Antibody Fv variants against a DUF4222 domain-containing protein

The target was a DUF4222 domain-containing protein from Enterobacterales, and the sequence used may represent a single domain of it. The site combined part of a helix near the N terminus with neighbouring strands and loops.

Target sequence: MSKLTAKQFNDKYLVGHTFIYQRSRFLRGGPTVRTLGRAKDEGERTIVEIDIHPYYIDIDTLNC

Starting Fv sequences: VH: QVQLVQSGAEVKKPGSSVKVSCKASGYTFTDSYMHWVRQAPGQGLEWIGVIIPARGNTAYNQKFKGRATITADKSTSTAYMELSSLRSEDTAVYYCARKSSDDYSSPEVLDVWGQGTLVTVSS VL: QIQLTQSPSSLSASVGDRVTITCSASSSVRYMYWYQQKPGKAPKAWIYKNSNLASGVPSRFSGSGSGTDYTLTISSLQPEDFATYYCQQQDGSYYTFGGGTKVEIK

The predicted pose of the binder on its target:
Amino acid sequence: MSKLTAKQFNDKYLVGHTFIYQRSRFLRGGPTVRTLGRAKDEGERTIVEIDIHPYYIDIDTLNC
Amino acid sequence: QVQLVQSGAEVKKPGSSVKVSCKASGYTFTDSYMHWVRQAPGQGLEWIGVIIPARGNTAYNQKFKGRATITADKSTSTAYMELSSLRSEDTAVYYCARKSSDDYSSPEVLDVWGQGTLVTVSS
Amino acid sequence: QIQLTQSPSSLSASVGDRVTITCSASSSVRYMYWYQQKPGKAPKAWIYKNSNLASGVPSRFSGSGSGTDYTLTISSLQPEDFATYYCQQQDGSYYTFGGGTKVEIK
Repeated sequence: MSKLTAKQFNDKYLVGHTFIYQRSRFLRGGPTVRTLGRAKDEGERTIVEIDIHPYYIDIDTLNC
Repeated sequence: QVQLVQSGAEVKKPGSSVKVSCKASGYTFTDSYMHWVRQAPGQGLEWIGVIIPARGNTAYNQKFKGRATITADKSTSTAYMELSSLRSEDTAVYYCARKSSDDYSSPEVLDVWGQGTLVTVSS
Repeated sequence: QIQLTQSPSSLSASVGDRVTITCSASSSVRYMYWYQQKPGKAPKAWIYKNSNLASGVPSRFSGSGSGTDYTLTISSLQPEDFATYYCQQQDGSYYTFGGGTKVEIK
């Protein structure tokens, strides 16, 4: 699947939008989380702050 | 120069509606969120809501949900806030304010504000 | 919804005084923001993400705090600093402002 850039993600989701945080690539689902700021592109990754550990995660781990 | 220019002052009767415009210039309109904040005379700041101009997504203060409508026109780089069923307590200065651009050097703060639009609601 | 309580609501101080304004949140917040507003003008961004000064803000201003308790401090008050200061936080998409602290000369 195409990876969203920070701009694409921020255009689609307001800060505070609720997602499912998929901690494991082998298990479906995970805890619900909210973003605490806009996503930022950092090299090959796009990082956003969420409200639970580990706090700064790749947006690719977030599902609607 | 980054600038937000709002429409002029309005005098309205109770029960009517008002639509305030906010024209952006000096930056890419779709790179930033636009917020609306009001301030009644002698009072503090009250957040109304926000729009993502690129997609039209909005969120509202619950107090105004059902009465406030925030929209954006990308072709004119203009945001709008419409408030319906006006009451005397809606008398306030209404501000548009840009949340810092998505270019990552910007803080997560309302860094540019319009000049304000006074809306007076009286019979 | 997180409520912000600013203290004091107003204060009078002399040029050169150290001024401290507090902002207490009803529950823990990660980032506090501050705005300065002079009469008849729109607010200006002043301090972002707890302690970072916005562009053009003099170094006599500082922000500190964490959790529920945040402060804005002016180390040596100047005539141009009299204004109303507002704290602000973001909970999800929802913004909340404090009630403001008016700083007056004398």

On the target, the site comprised helix residues K7, N10, D11 and K12, strand residues G16, H17, R34, K40, E49 and Y56, and loop residues Y13, L14, V15, L36, G37, R38 and D51. Binder residues are always marked heavy or light, and unmarked residues belong to the target. Numbering runs sequentially along each chain and follows no antibody scheme.

All structures and binding effects here were computed, and none was checked by experiment. Each variant was compared with the working design, meaning the best design up to that point, which at first was the starting Fv.

1. Heavy Y33W replaced a tyrosine in CDR-H1 with the larger tryptophan. The starting Fv could not be placed reliably on the target, so the tyrosine had no assignable contacts. The replacement was predicted to impair binding and was dropped. The variant's placement was uncertain too, which left no structural explanation for the result.

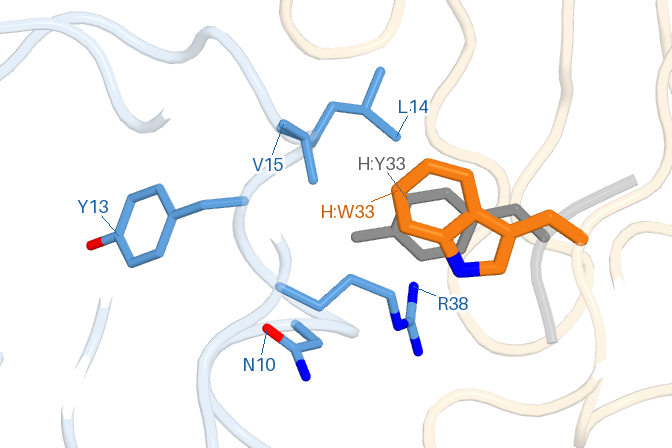
Heavy Y33W, with the old side chain in gray, the new one in orange, and target residues N10, Y13, L14, V15 and R38 in blue. Only one of the repeated predictions is pictured each time, with dashes for its possible hydrogen bonds; a bond that most other predictions lack is treated as absent in the text.

2. Heavy A54Y put an aromatic ring in place of a methyl group in CDR-H2, where the alanine's partners were likewise unknown. The modelled interaction got weaker, and alanine stayed. Tyrosine needs much more room, but without a dependable complex, crowding could only be a guess.

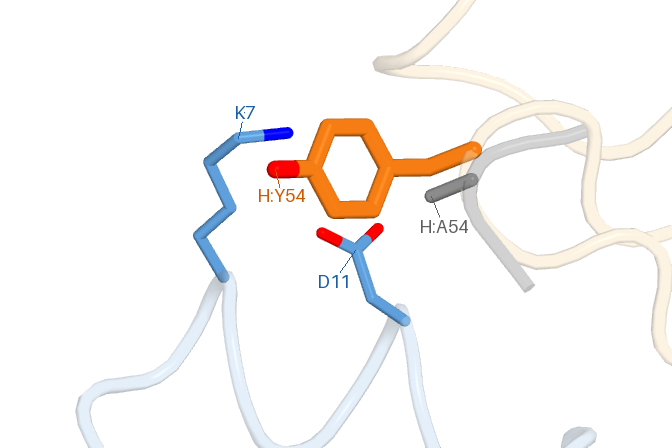
Heavy A54Y, shown with target residues K7 and D11.

3. In CDR-H3, heavy S100L exchanged a small polar residue, whose contacts were undetermined, for a branched hydrophobic one. Predicted binding was impaired, so the working design kept serine. The variant settled into no trustworthy orientation from which a cause could be read.

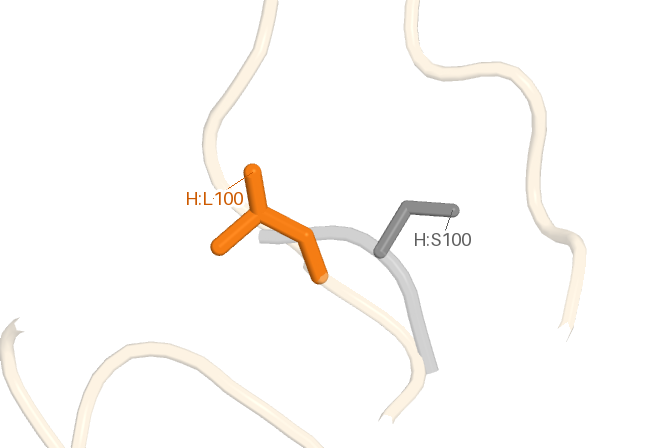
Heavy S100L, with the old binder superposed on the new pose and no target residue near enough to draw.

4. Light G92D added an acidic side chain to CDR-L3 at a glycine with no established contacts. This made the modelled interaction weaker and was not carried forward. Aspartate both adds charge and restricts the backbone, and the uncertain complex could not show whether either mattered.

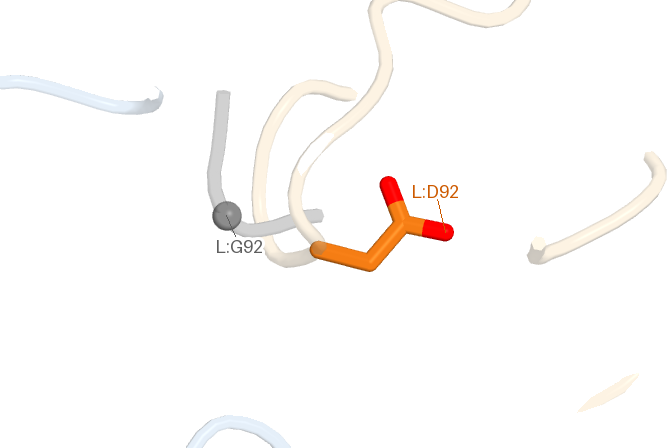
Light G92D, with the old binder overlaid on the new pose and no target residue within drawing distance.

5. Heavy D31L swapped a CDR-H1 aspartate for a nonpolar residue of similar shape. What the aspartate touched in the starting Fv was unresolved. The change was predicted to impair binding, and aspartate was retained. No contacts could be assigned to the leucine, although the loss of a useful charge was one possible cause.

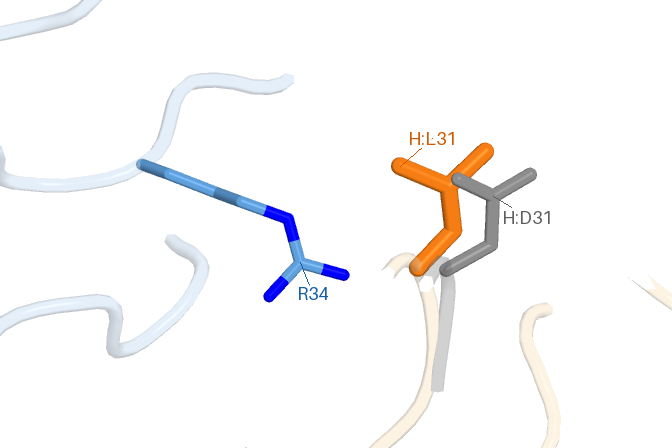
Heavy D31L and target residue R34, with the old binder superposed on the new pose.

6. Heavy I52N introduced a polar amide in CDR-H2 in place of an isoleucine whose partners were also undefined. The modelled interaction weakened, leaving the starting Fv as the working design. Hydrophobic surface may have been useful here, but the variant gave no reliable geometry to confirm it.

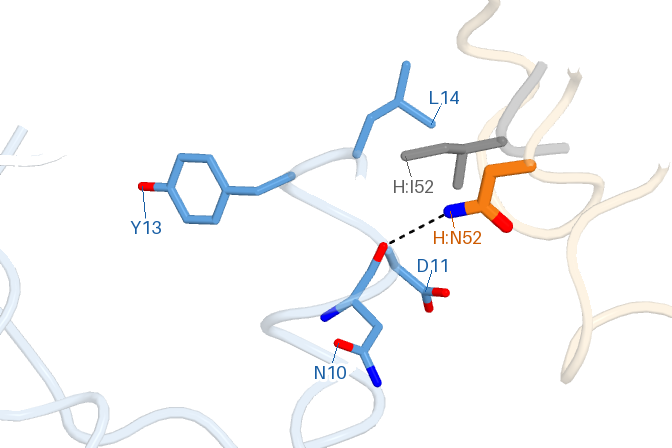
Heavy I52N, shown with target residues N10, D11, Y13 and L14.

7. Light R30H replaced a long, positively charged CDR-L1 side chain, again without defined contacts, with a compact ring. The replacement was predicted to improve binding, and the variant became the working design. The Fv now had a credible position on the target, with the histidine resting against L36 and D51. A short, largely neutral ring may have suited this mixed hydrophobic and polar patch better than a flexible arginine, despite the acidic residue nearby.

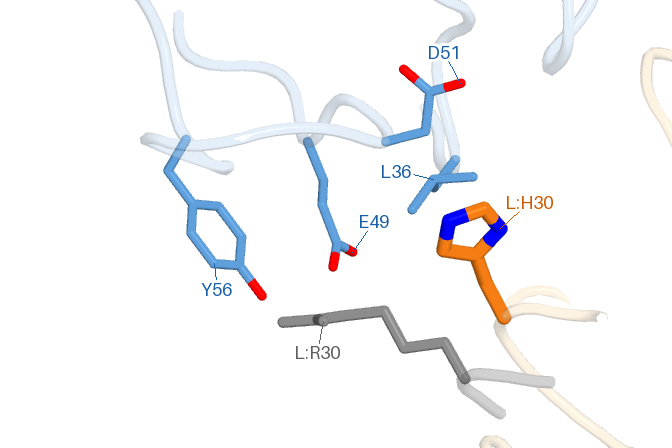
Light R30H, shown with target residues L36, E49, D51 and Y56.

8. Light Y31W enlarged the next residue in CDR-L1. The tyrosine lay against L36 and E49 and formed a hydrogen bond to E49. With tryptophan the modelled interaction got weaker, so tyrosine stayed. The complex could no longer be modelled with confidence. Tyrosine probably fitted because it offered a ring to the leucine and a hydroxyl to the glutamate, a geometry that the bulkier indole would not reproduce.

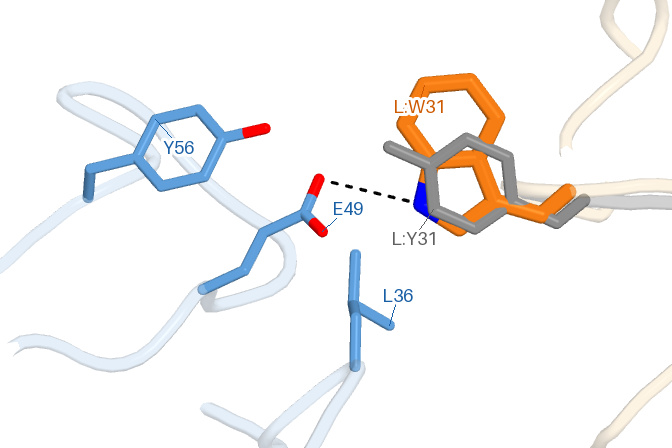
Light Y31W, shown with target residues L36, E49 and Y56.

9. Heavy K99L removed a positive charge at the start of CDR-H3, where the lysine only grazed V15. The modelled interaction became much stronger, and the replacement joined light R30H in the working design. The leucine packed against R38. Elsewhere, heavy E108 gained a salt bridge to R38, heavy Y33 came into contact with N10, and light H30 formed a hydrogen bond to the D51 backbone, while the backbone of heavy D31 lost its hydrogen bond to R38. The lysine had probably disfavored the approach of the similarly charged R38. Leucine could instead support the arginine's hydrocarbon stem and leave its charged tip to pair with the glutamate.

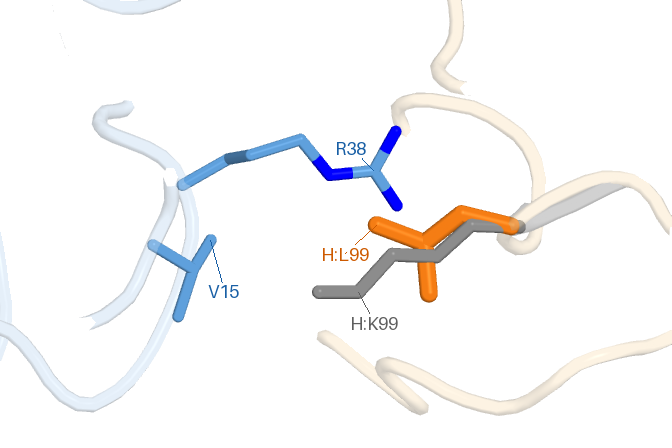
Heavy K99L, shown with target residues V15 and R38.

10. Light S93R placed a long basic side chain in CDR-L3. The serine contacted L14 and hydrogen-bonded to the V15 backbone. Predicted binding was essentially unchanged, and the working design kept serine. The arginine lay along L14 and G16 without the bond to V15, and light H30 lost its bond to the D51 backbone. The added packing may have roughly offset the lost hydrogen bonding.

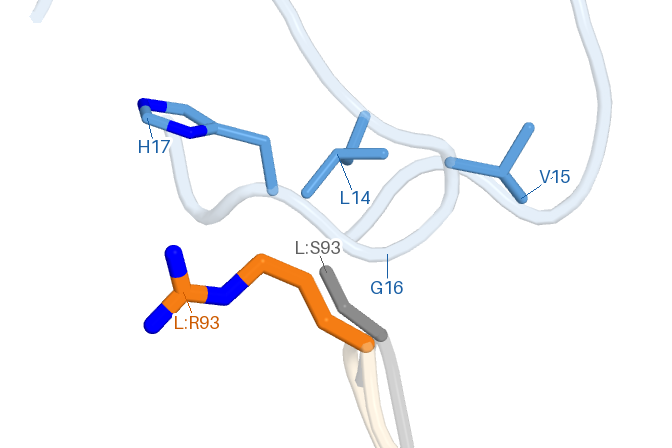
Light S93R, shown with target residues L14, V15, G16 and H17.

11. Heavy E108W exchanged a CDR-H3 glutamate for a large aromatic residue. The glutamate sat against G37 and held R38 through both a salt bridge and a hydrogen bond to its backbone. The replacement was predicted to impair binding severely and was rejected. Tryptophan touched G37 and R38 but made neither polar interaction. Heavy L99 and the backbone of heavy S100 also lost hold of R38, and light Y31 came away from L36. New contacts appeared between the heavy D31 backbone and R38, heavy D103 and K40, and heavy Y104 and E42. These apparently could not make up for the disrupted arrangement around R38, which suggested that the acid was central to it.

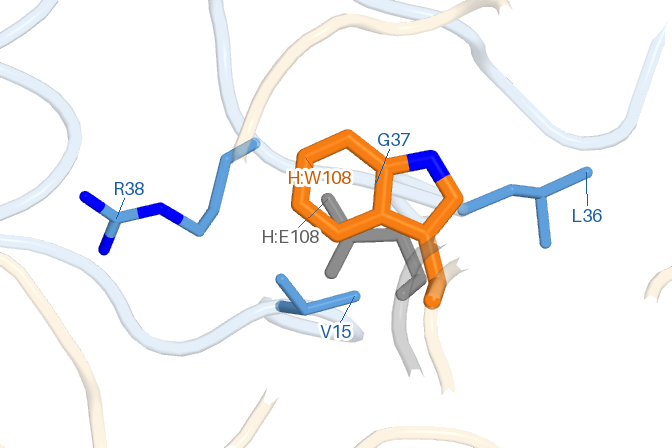
Heavy E108W, shown with target residues V15, L36, G37 and R38.

12. Heavy I52W put tryptophan at a CDR-H2 position where isoleucine now nestled against D11 and L14. The modelled interaction got much weaker, and isoleucine was kept. No dependable placement of the Fv remained, so the tryptophan's contacts were unknown. Together with the asparagine result in the starting Fv, this suggested a need for a hydrophobic side chain of moderate size, with asparagine too polar and tryptophan too large.

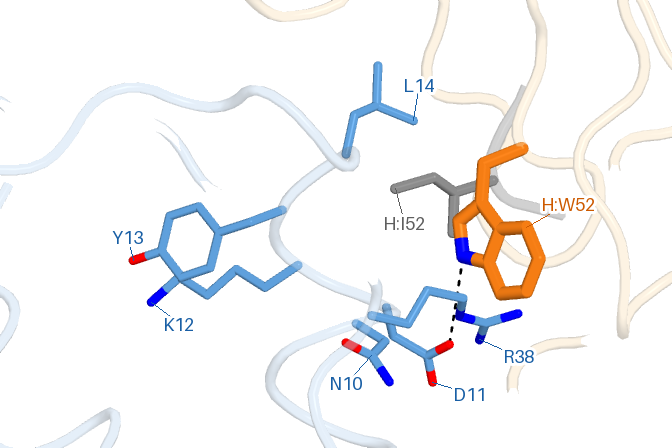
Heavy I52W, shown with target residues N10, D11, K12, Y13, L14 and R38.

13. Light G92W added an indole ring to CDR-L3, where the glycine made only glancing contact with V15, G16 and R34. Binding was predicted to be impaired, and the working design stayed as it was. The tryptophan leaned on R34, which also gained a hydrogen bond from light H30 and contact with light D91. However, light Q90 lost its hydrogen bond to the V15 backbone. Since aspartate had also been unfavorable here, the loop may have depended on glycine's small size or backbone freedom.

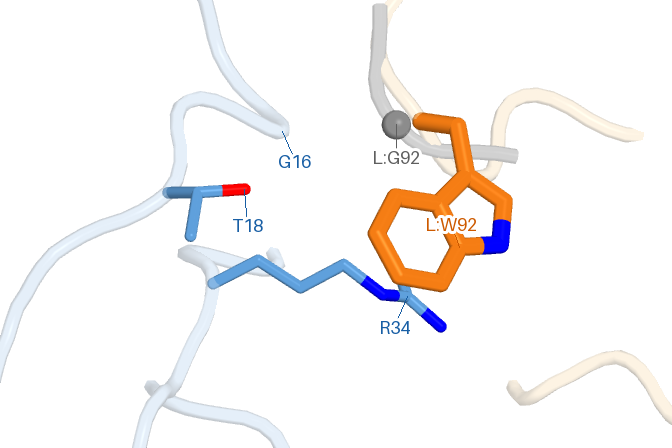
Light G92W, shown with target residues G16, T18 and R34.

14. Heavy R55S shortened a CDR-H2 side chain that had lain against D11 and K12 on the target helix. The modelled interaction got stronger, and the replacement was carried into the working design. Serine gave up that packing and formed a hydrogen bond to the D11 backbone. The gain plausibly came from this close polar contact, from removing a positive charge beside K12, or from both.

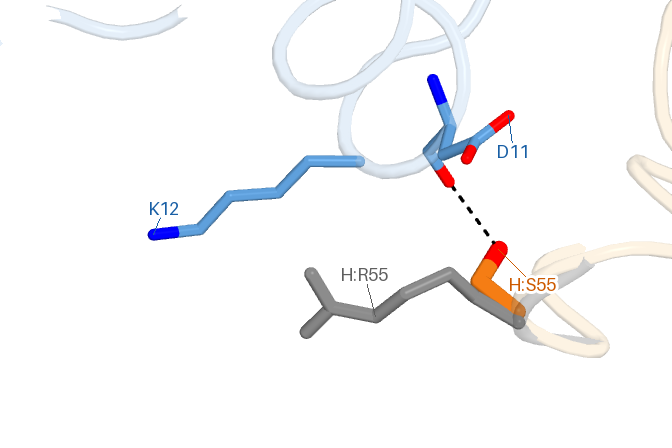
Heavy R55S, shown with target residues D11 and K12.

15. Heavy D102R reversed the charge of a CDR-H3 residue that rested against R38. The modelled interaction stayed about as strong, so aspartate remained. The arginine only brushed R38, A39 and K40. Light K49 gained a salt bridge to E49 of the target, while heavy S32 lost a hydrogen bond to R38. These shifts may have balanced each other, and the tolerance of either charge suggested that this position contributed little to holding R38.

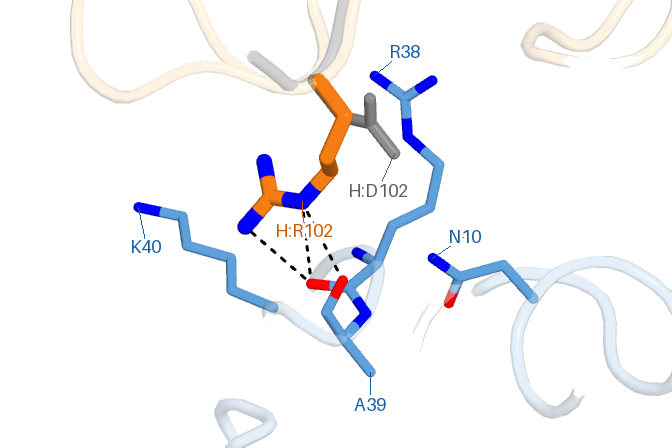
Heavy D102R, shown with target residues N10, R38, A39 and K40.

The best design overall was variant 14, which carried light R30H, heavy K99L and heavy R55S. Its modelled interaction was much stronger than that of the starting Fv, and its interface was predicted with confidence.

Final Fv sequences: VH: QVQLVQSGAEVKKPGSSVKVSCKASGYTFTDSYMHWVRQAPGQGLEWIGVIIPASGNTAYNQKFKGRATITADKSTSTAYMELSSLRSEDTAVYYCARLSSDDYSSPEVLDVWGQGTLVTVSS VL: QIQLTQSPSSLSASVGDRVTITCSASSSVHYMYWYQQKPGKAPKAWIYKNSNLASGVPSRFSGSGSGTDYTLTISSLQPEDFATYYCQQQDGSYYTFGGGTKVEIK

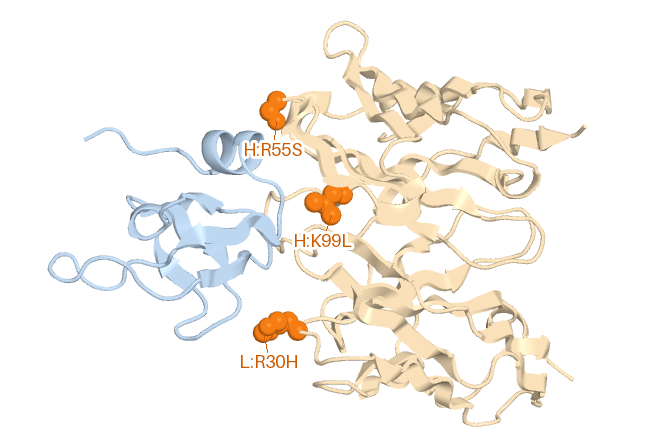
The whole final complex, with the target in pale blue, the binder in pale orange and the side chains that differ from the start as orange spheres.

Taken together, the predictions favored a binder that surrounded target R38 with complementary chemistry. This meant an aliphatic residue such as leucine at heavy 99 and an acid at heavy 108, supported by hydrogen bonds from heavy S32 and the heavy S100 backbone. Nearby, heavy S106 hydrogen-bonded to K40.

Along the target helix and the following loop, the favored design combined packing around L14 with hydrogen bonds to the target backbone. Heavy Y33, heavy V50 and the medium-sized hydrophobic heavy I52 covered L14. Heavy Y33 also bonded to the backbone of N10 and Y13, the small polar heavy S55 to that of D11, heavy N57 to that of K12, and light Q90 and light S93 to that of V15. Salt bridges joined heavy D31 to K7 and light D91 to R34. At the patch formed by L36, E49 and D51, the preferred residues were histidine at light 30 and tyrosine at light 31.

The predictions argued against the long basic side chains originally at heavy 55, heavy 99 and light 30, whereas arginine at light 93 or heavy 102 made little difference. They also disfavored tryptophan at every position where it was tried, and both replacements of the glycine at light 92. With less structural support, they favored keeping heavy 31 acidic and heavy 54 and heavy 100 small. In general, side chains that matched the local space and charge were predicted to bind this site better than ones that simply added bulk.